# An antibody Fv against a Micrococcales thiamine-binding protein

The binder covers a patch of this thiamine-binding protein where helices meet neighboring loops and strands. The surface mixes small and hydrophobic residues with acidic side chains and arginines.

Target sequence: MIVAFSIAPGSPDESGSYAAAVAEAVRIVRSSGLPHETNAMFTNIEGEWDEVFGVLKQCTEAMTAHHPRVSLVVKADIRPGHTGMLTSKVRRIDEVLGEG

Starting Fv: VH: QVQLQQSDAELVKPGASVKISCKASGYTATLSNLHWAKQKPEQGLEWIGYIKAKEGDLKYNEKFKGKATLTADKSSSTAYMQLNSLTSEDSAVYFCKRPPFRHWGQGTTLTVSS VL: DIQMTQSPASLSVSVGETVTITCRASENINGILAWYQQKQGKSPQLLVYAADYLKDGVPSRFSGSGSGTQYSLKINSLQSEDFGSYYCQHLDYDSATFGGGTRLEIK

This is the structural model for those sequences.
């Protein structure tokens, strides 16, 4: 399945910034090892049901630990037996950035 | 939940080849981004490479290029690792794994003995 | 390639003690690091991901920390079931690198 999601805290941290909350979500997604891609609006993740929603749960829990309100928007394209739809994009982006 | 079942232990002679299997099962038993690792007795883990079964994309640790060949059969939800020109240094437990929150395969013990 | 240096290679400790295992990366890995526990004859099991997040069901006596190139796994009040081997791993898109491992033995 592919899931596009966007997650944000309802308010900034004590410094007035969202950056720490967003950085934690990014670390969780990258640490998952799942094919993923981030654009201006959404992060896309490809994987099995429990893999993808496990990552979303962890991102949500990481934010709710420090914020009383979290907004999560999710769109899922569920296609049983289909894989690899995002892999080439993620690898190409990382190769261009030299973050190998 | 997806489970990974590996083939049974192998005893082979030096110079031979072996093919270890890793079969996925569960809700949607599909092969995506499957990694392989080697662990010699009482030693650490070494990453061998990964395969993305649908697209056939491969990446090998440089140390294992020419030694290991990764393939997959999507119709049977089974991935394979072939090890060529076996020596005693290839005697190890080999694991398949998927990224995160999941169990590894149970491991396949390979013994290369003259 | 990124190299992971894990220390110590082994520890002999008693139940109830606190231990810290460290991993050093050859370059900044931005917290993309996992900790695994492996019991003899079994597959590794995930303890910590993203440097400092416990996997569901892992006891709270385990904690991960670190950033940049330096990372640690801490085990408070060791229990008898905590003996075994521990590995750090950097896993990102196209690469995976393990630390050399730490054997945690009962004194």
């Amino acid at each position: 399945m592919i899931v596009a999601f966007s997650i944000a805290p309802g308010s900034p941290d004590e410094s007035g910034s969202y950056a720490a909350a967003v950085a934690e979500a990014v670390r969780i997604v990258r640490s998952s090892g799942l094919p993923h891609e981030t654009n201006a609006m959404f992060t896309n993740i490809e994987g099995e049901w429990d893999e993808v929603f496990g990552v979303l749960k962890q991102c949500t829990e990481a934010m709710t630990a420090h914020h009383p309100r979290v907004s999560l928007v999710v769109k899922a394209d569920i296609r049983p037996g289909h894989t690899g739809m995002l892999t080439s994009k993620v690898r190409r982006i990382d190769e261009v950035l030299g973050e190998g | 939940q997806v489970q990974l079942q590996q083939s049974d232990a192998e005893l082979v002679k030096p110079g031979a080849s072996v093919k270890i299997s890793c079969k996925a099962s569960g809700y949607t038993a599909t092969l995506s981004n499957l990694h392989w690792a080697k662990q010699k007795p009482e030693q650490g883990l070494e990453w061998i490479g990964y395969i993305k079964a649908k697209e056939g994309d491969l990446k090998y640790n440089e140390k294992f290029k020419g030694k290991a060949t990764l393939t997959a059969d999507k119709s049977s939800s089974t991935a394979y690792m072939q090890l060529n020109s076996l020596t005693s240094e290839d005697s190890a437990v080999y694991f398949c794994k998927r990224p995160p929150f999941r169990h590894w395969g149970q491991g396949t013990t390979l013994t290369v003995s003259s | 390639d990124i190299q992971m240096t894990q220390s110590p290679a082994s520890l002999s400790v008693s139940v109830g003690e606190t231990v810290t295992i460290t991993c050093r990366a050859s370059e900044n890995i931005n917290g993309i690091l996992a900790w695994y526990q492996q019991k003899q004859g079994k597959s590794p099991q995930l303890l910590v991901y993203a440097a400092d997040y416990l996997k569901d069901g892992v006891p709270s006596r385990f904690s991960g920390s670190g950033s940049g190139t330096q990372y640690s796994l801490k085990i408070n009040s060791l229990q008898s079931e905590d003996f075994g081997s521990y590995y750090c791993q950097h896993l990102d898109y196209d690469s995976a690198t393990f630390g050399g491992g730490t054997r945690l033995e009962i004194k």

All structures and binding effects here come from computation and await testing by experiment. Numbering runs sequentially along each chain. Binder residues are marked heavy or light, and unmarked residues belong to the target. Each trial modifies the reference, the best design so far.

## Trial 1: heavy L58F/F101L, light A50L

What follows from adding a ring in CDR-H2 and placing leucines in CDR-H3 and CDR-L2?

Prediction: Computed binding goes down. In the reference, heavy F101 rests on G54 and V55, light A50 meets I28, and heavy L58 has no lasting contact. The variant cannot be placed reliably, leaving the cause open.

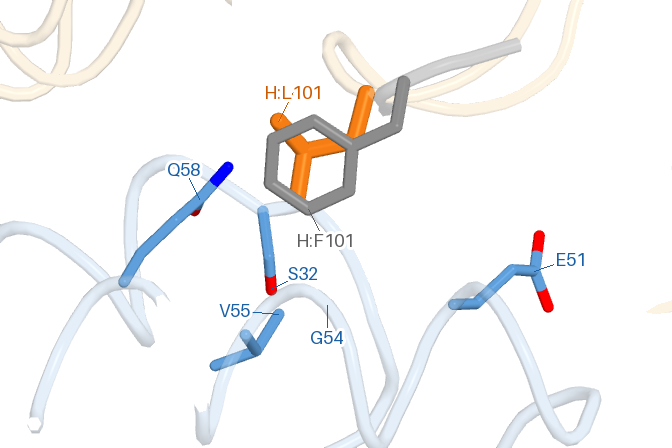
Heavy F101L overlaid on the reference pose, with the old side chain gray, the new orange, and target residues including G54, V55 and Q58 blue. These views use one predicted model apiece and draw its polar contacts as dashes; a bond that most other predictions lack is treated as absent in the text.

## Trial 2: light I32V/D52E

How does a smaller CDR-L1 side chain combine with a longer CDR-L2 acid?

Prediction: The pair is predicted to be neutral. The binder shifts, and light V32 reaches S31 as well as R30. Light E52 keeps the salt bridge to R27 but approaches E24, where repulsion may offset the added packing.

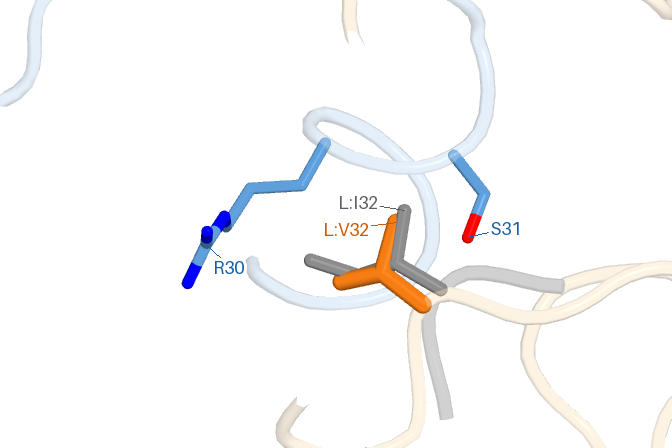
Light I32V with R30 and S31.

## Trial 3: heavy T28K, light I32D/Y53F

What if both first CDRs gain a charge and CDR-L2 sheds a hydroxyl?

Prediction: The variant is predicted to bind more weakly, with its placement uncertain. Heavy T28 only grazes E48, whereas light I32 lies against R30 and light Y53 hydrogen-bonds to E24. Disturbing either light-chain contact could contribute.

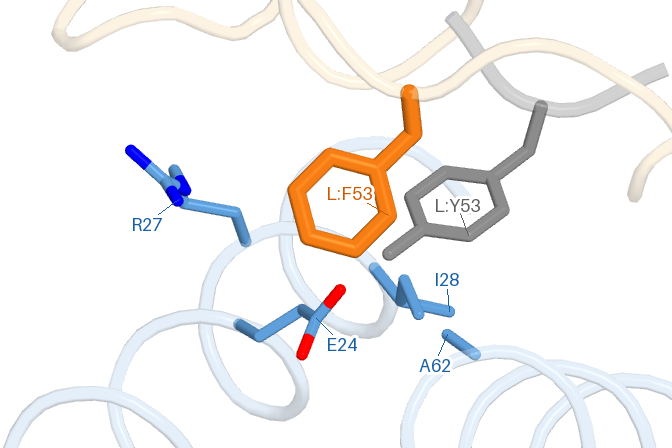
Light Y53F with E24, R27, I28 and A62.

## Trial 4: heavy T28D/K54S/F101K

How does changing charge in every heavy CDR affect binding?

Prediction: This is a predicted loss, and no dependable pose emerges. The replacements alter heavy T28 near E48, heavy K54 against T83, and heavy F101 over G54 and V55. Lysine plausibly suits that last, nonpolar spot poorly.

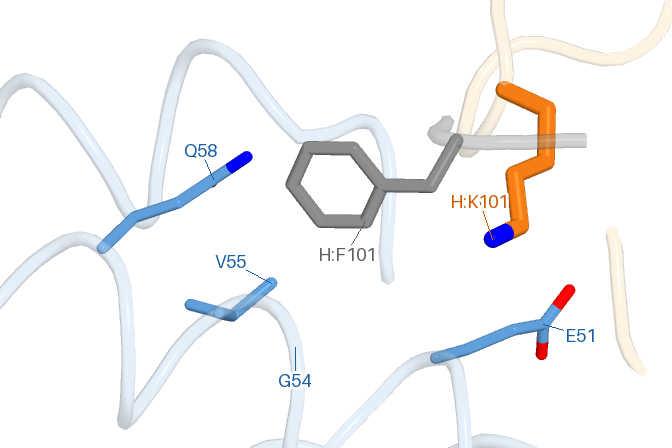
Heavy F101K with E51, G54, V55 and Q58.

## Trial 5: heavy F101Y, light Y49T

What happens when CDR-H3 gains a tyrosine and the light framework gives one up?

Prediction: Computed binding holds about level. Heavy Y101 loses the packing on G54 and V55, and light T49 loses the packing on I28 and hydrogen bond to Q58. Light Y53 moves its hydrogen bond from E24 to E61 and meets Q58, perhaps compensating.

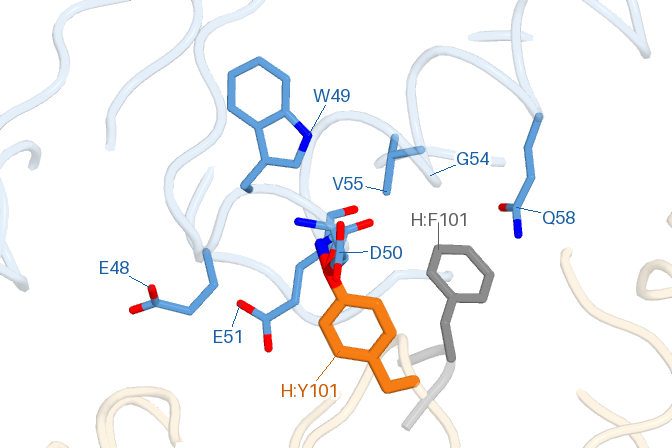
Heavy F101Y with E51, G54, V55 and Q58.

## Trial 6: heavy F101G, light Y53F/D92R

What comes of removing a ring and a hydroxyl while reversing a CDR-L3 charge?

Prediction: The combination is predicted to be deleterious, and its pose is unresolved. Glycine cannot cover G54 and V55, phenylalanine cannot hydrogen-bond to E24, and arginine could repel R30, the partner of light D92. Any of these might matter.

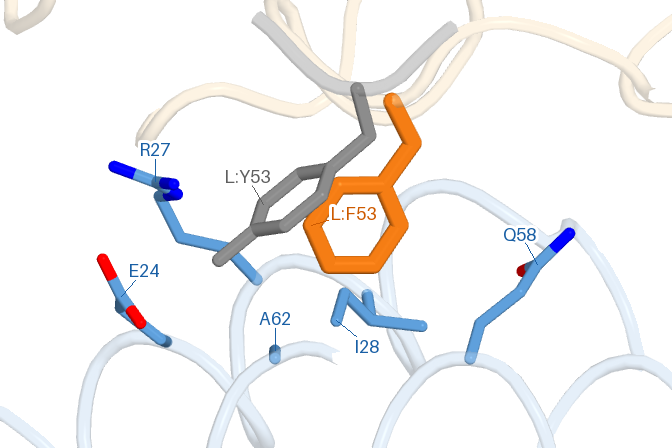
Light Y53F overlaid on the reference pose, with E24, I28 and A62.

## Trial 7: heavy P99I

How does isoleucine compare with proline in CDR-H3?

Prediction: It is predicted to be beneficial, and the variant becomes the reference. Both residues contact G33, but the binder shifts. Heavy T28 and S32 gain hydrogen bonds to D50 and E51 respectively, and heavy K54 forms a salt bridge with E48, while heavy T30 leaves T83. Releasing proline's backbone constraint may let the heavy chain settle against this acidic patch.

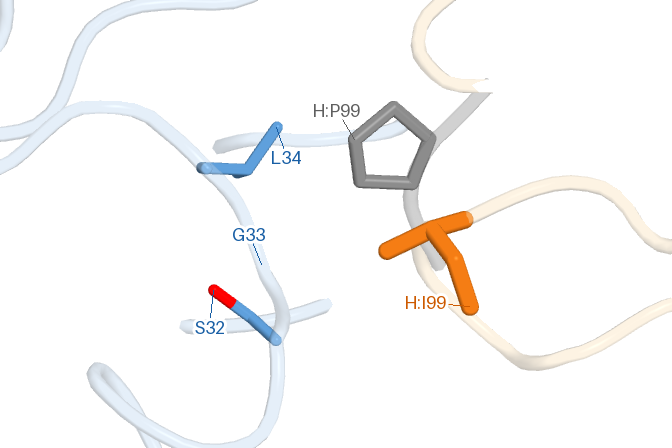
Heavy P99I with target S32, G33 and L34.

## Trial 8: heavy L31R, light N30D

What do an arginine in CDR-H1 and an aspartate in CDR-L1 do together?

Prediction: Computed binding falls. Heavy R31 reaches T83, and light D30 turns a glancing contact into a salt bridge with R30. However, the links from heavy T28 to D50 and heavy K54 to E48 disappear, possibly outweighing those additions.

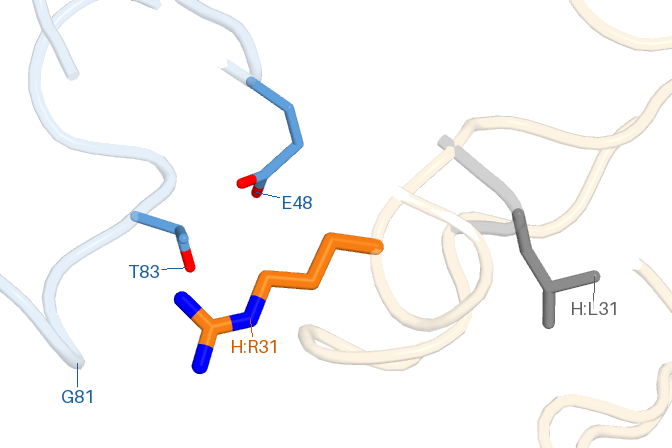
Heavy L31R with E48, G81 and T83, the old binder overlaid on the new pose.

## Trial 9: heavy I99R, light I32L/Y93F

How does a new CDR-H3 charge fare alongside conservative light-chain replacements?

Prediction: A large loss is predicted, with no trustworthy pose. In the reference, heavy I99 meets G33, light I32 meets R27 and R30, and light Y93 meets V90 and R91. Fitting arginine against the G33 loop may be difficult, though its effect is not isolated.

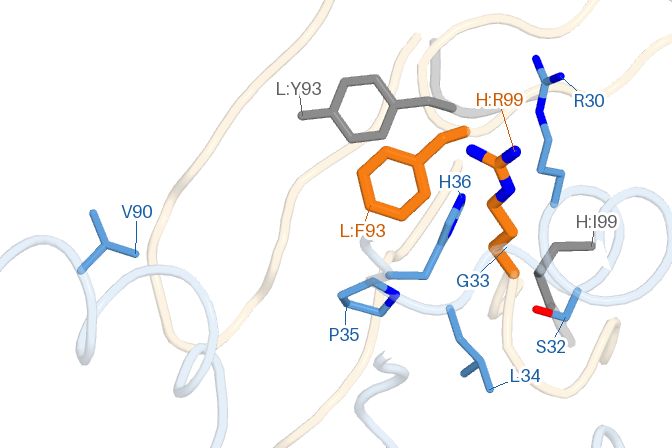
Light Y93F and heavy I99R with G33, L34, P35 and V90.

## Trial 10: heavy S32A/N33Q

What if CDR-H1 drops a hydroxyl and lengthens an amide?

Prediction: Predicted binding is essentially unchanged. Heavy A32 gives up the hydrogen bond to E51, suggesting that bond is dispensable. Heavy Q33, like the asparagine before it, merely brushes G33.

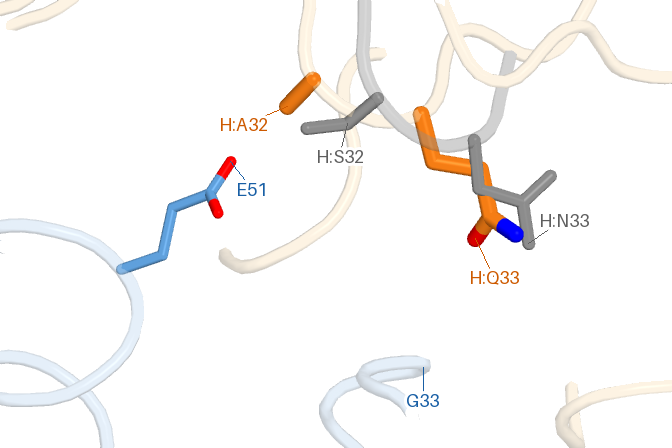
Heavy S32A/N33Q with G33 and E51.

## Trial 11: light I32V/D94L

How does valine in CDR-L1 pair with leucine in CDR-L3?

Prediction: Computed binding goes up, and both replacements are kept. Light V32 trades R27 for S31 while staying against R30. Light D94 only skims R91, and its replacement has no stable partner. Elsewhere, heavy E55 gains packing on T83, heavy P100 on V55 and light D92 on R30, although heavy T28 loses its bond to D50. The benefit may be indirect and cannot be assigned to either replacement.

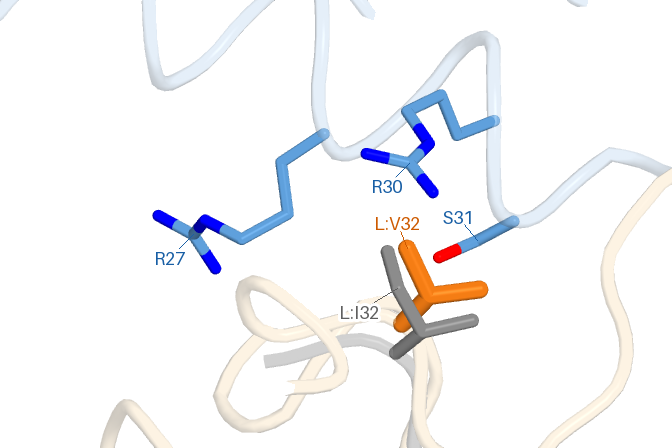
Light I32V with R27, R30 and S31.

## Trial 12: heavy L31R/K52Y, light Y53L

What results from arginine in CDR-H1, tyrosine in CDR-H2 and leucine in CDR-L2?

Prediction: The variant is predicted to bind far more weakly and has no reliable placement. In the reference, heavy L31 and K52 hardly engage the target, while light Y53 bonds to E24 and covers I28 and A62. These contacts alone do not explain so large a drop.

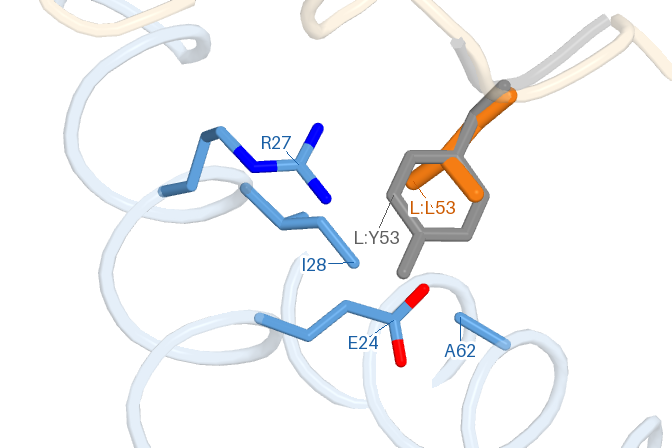
Light Y53L with E24, R27, I28 and A62.

## Trial 13: heavy K52Y, light N30D/Y53L

What if the same tyrosine and leucine come with a CDR-L1 aspartate instead?

Prediction: This variant is predicted to bind more tightly and becomes the reference. Light D30 forms a salt bridge with R30, and light L53 retains hydrophobic packing on I28 and A62 without the E24 bond. Heavy Y52 exchanges a faint contact with P35 for others around G47 and T83. Read with trials 8 and 12, this suggests that heavy L31R is a liability.

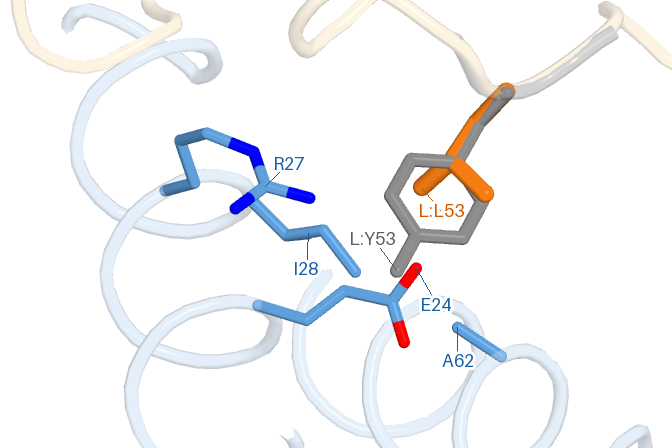
Light Y53L with E24, R27, I28 and A62.

## Trial 14: heavy N33I/F101L

How do branched hydrophobic side chains fare in CDR-H1 and CDR-H3?

Prediction: Together they are predicted to be deleterious. Heavy I33 meets P35 in place of L34. Heavy L101 only brushes Q58, whereas the ring spans E51, G54 and Q58. New packing appears elsewhere, but heavy K54 loses its E48 salt bridge and heavy S32 its E51 bond. The ring may help seat the heavy chain.

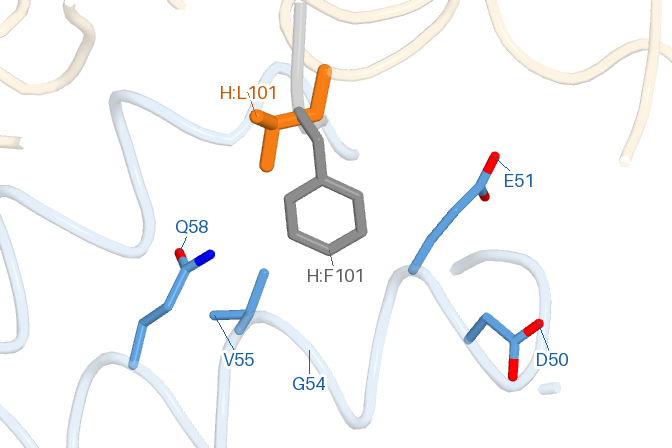
Heavy F101L with E51, G54, V55 and Q58.

## Trial 15: light D52N/Y93D

What happens when CDR-L2 gives up an acid and CDR-L3 acquires one?

Prediction: Computed binding drops sharply. Light N52 removes a like-charge pairing with E24 but also the salt bridge to R27. Light D93 abandons the tyrosine's packing on L34 and P35, a nonpolar surface probably ill suited to aspartate. Either loss could dominate.

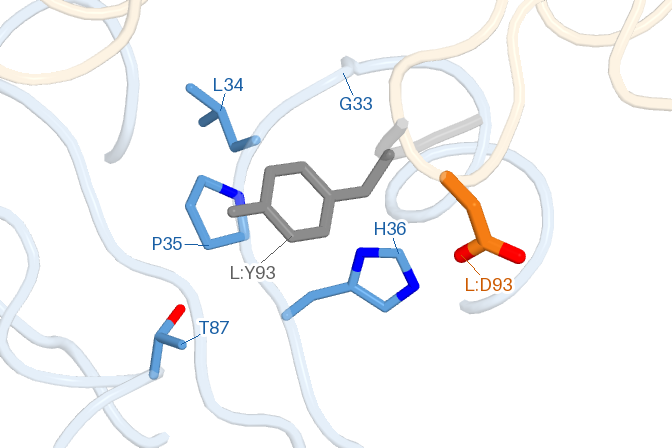
Light Y93D with L34, P35 and H36.

## Trial 16: light A50Q

How does glutamine compare with alanine in CDR-L2?

Prediction: It brings a large predicted loss. Light A50 sits against R27 and I28, with a backbone hydrogen bond to R27. The variant's pose is uncertain, but glutamine probably needs more room than this close approach allows.

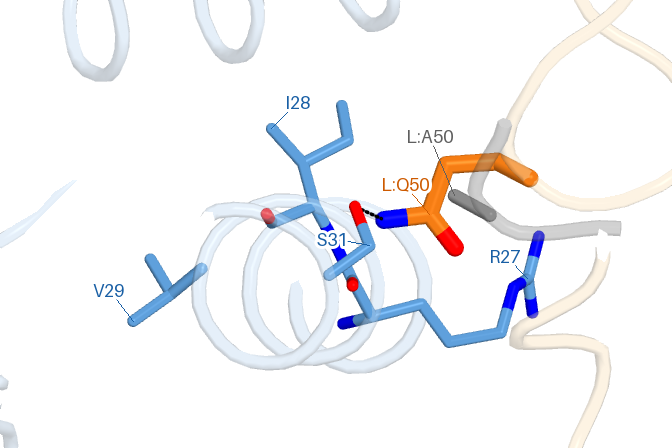
Light A50Q with R27, I28, V29 and S31.

## Trial 17: heavy L31R/E55A/I99S

What if the CDR-H1 arginine accompanies smaller side chains in CDR-H2 and CDR-H3?

Prediction: The set is predicted to be strongly deleterious. Heavy A55 loses the glutamate's hydrogen bonds to T83 and G84. Heavy S99 swaps packing on G33 for a bond to the backbone of target S32, and heavy R31 meets E48 as heavy K54 loses its packing there. The missing glutamate bonds are a plausible cause, but all three replacements may contribute.

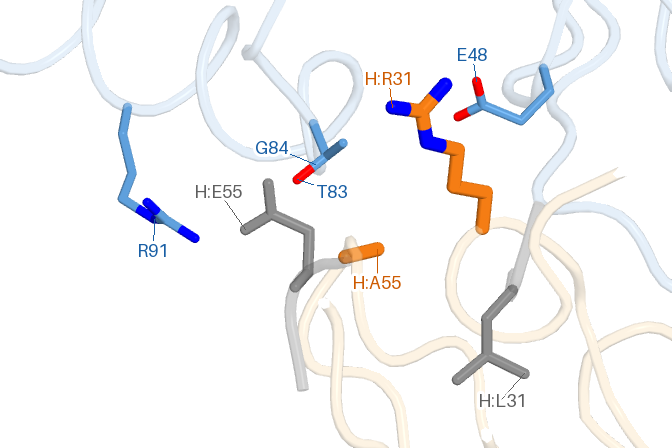
Heavy L31R/E55A with E48, T83, G84 and R91.

## Heavy K52Y/P99I, light N30D/I32V/Y53L/D94L

The best design comes from trial 13 and includes the replacements from trials 7 and 11. It is predicted to bind far more tightly than the start, with a confidently modelled interface.

Final Fv: VH: QVQLQQSDAELVKPGASVKISCKASGYTATLSNLHWAKQKPEQGLEWIGYIYAKEGDLKYNEKFKGKATLTADKSSSTAYMQLNSLTSEDSAVYFCKRIPFRHWGQGTTLTVSS VL: DIQMTQSPASLSVSVGETVTITCRASENIDGVLAWYQQKQGKSPQLLVYAADLLKDGVPSRFSGSGSGTQYSLKINSLQSEDFGSYYCQHLDYLSATFGGGTRLEIK

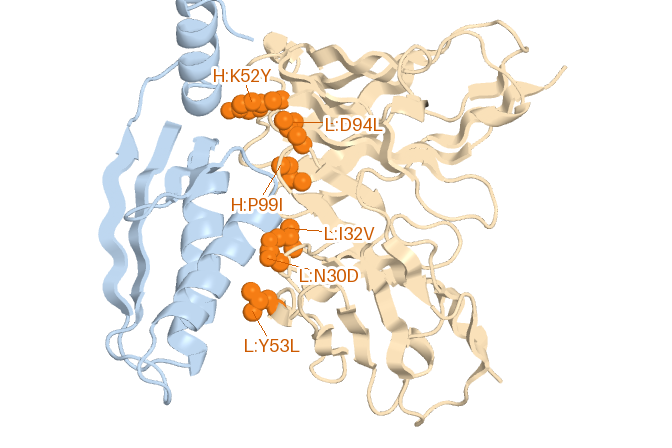
The final complex, with the target pale blue, the binder pale orange and side chains changed from the start as orange spheres.

## What this target wants

On the light chain, the predictions favor acids facing the target's arginines: light D30 and D92 at R30, and light D52 at R27. Compact hydrophobic residues fit alongside, with light V32 against R30 and S31, and light A50 and L53 against I28. Light Y93 covers L34 and P35.

On the heavy chain, they favor isoleucine over proline at position 99 and an aromatic ring at 101. Basic heavy K54 and R98 pair with E48 and E51, while acidic heavy E55 holds the T83–G84 loop and heavy D57 pairs with R91.

Only heavy P99I and light A50Q are tested alone, so the other preferences are inferred from combinations and modelled contacts. The predictions argue most directly against added bulk at light 50. They also disfavor designs that put arginine at heavy 31, make heavy 99 polar or charged, remove the rings at heavy 101 or light 93, or discard the acids at heavy 55, light 52 or light 92.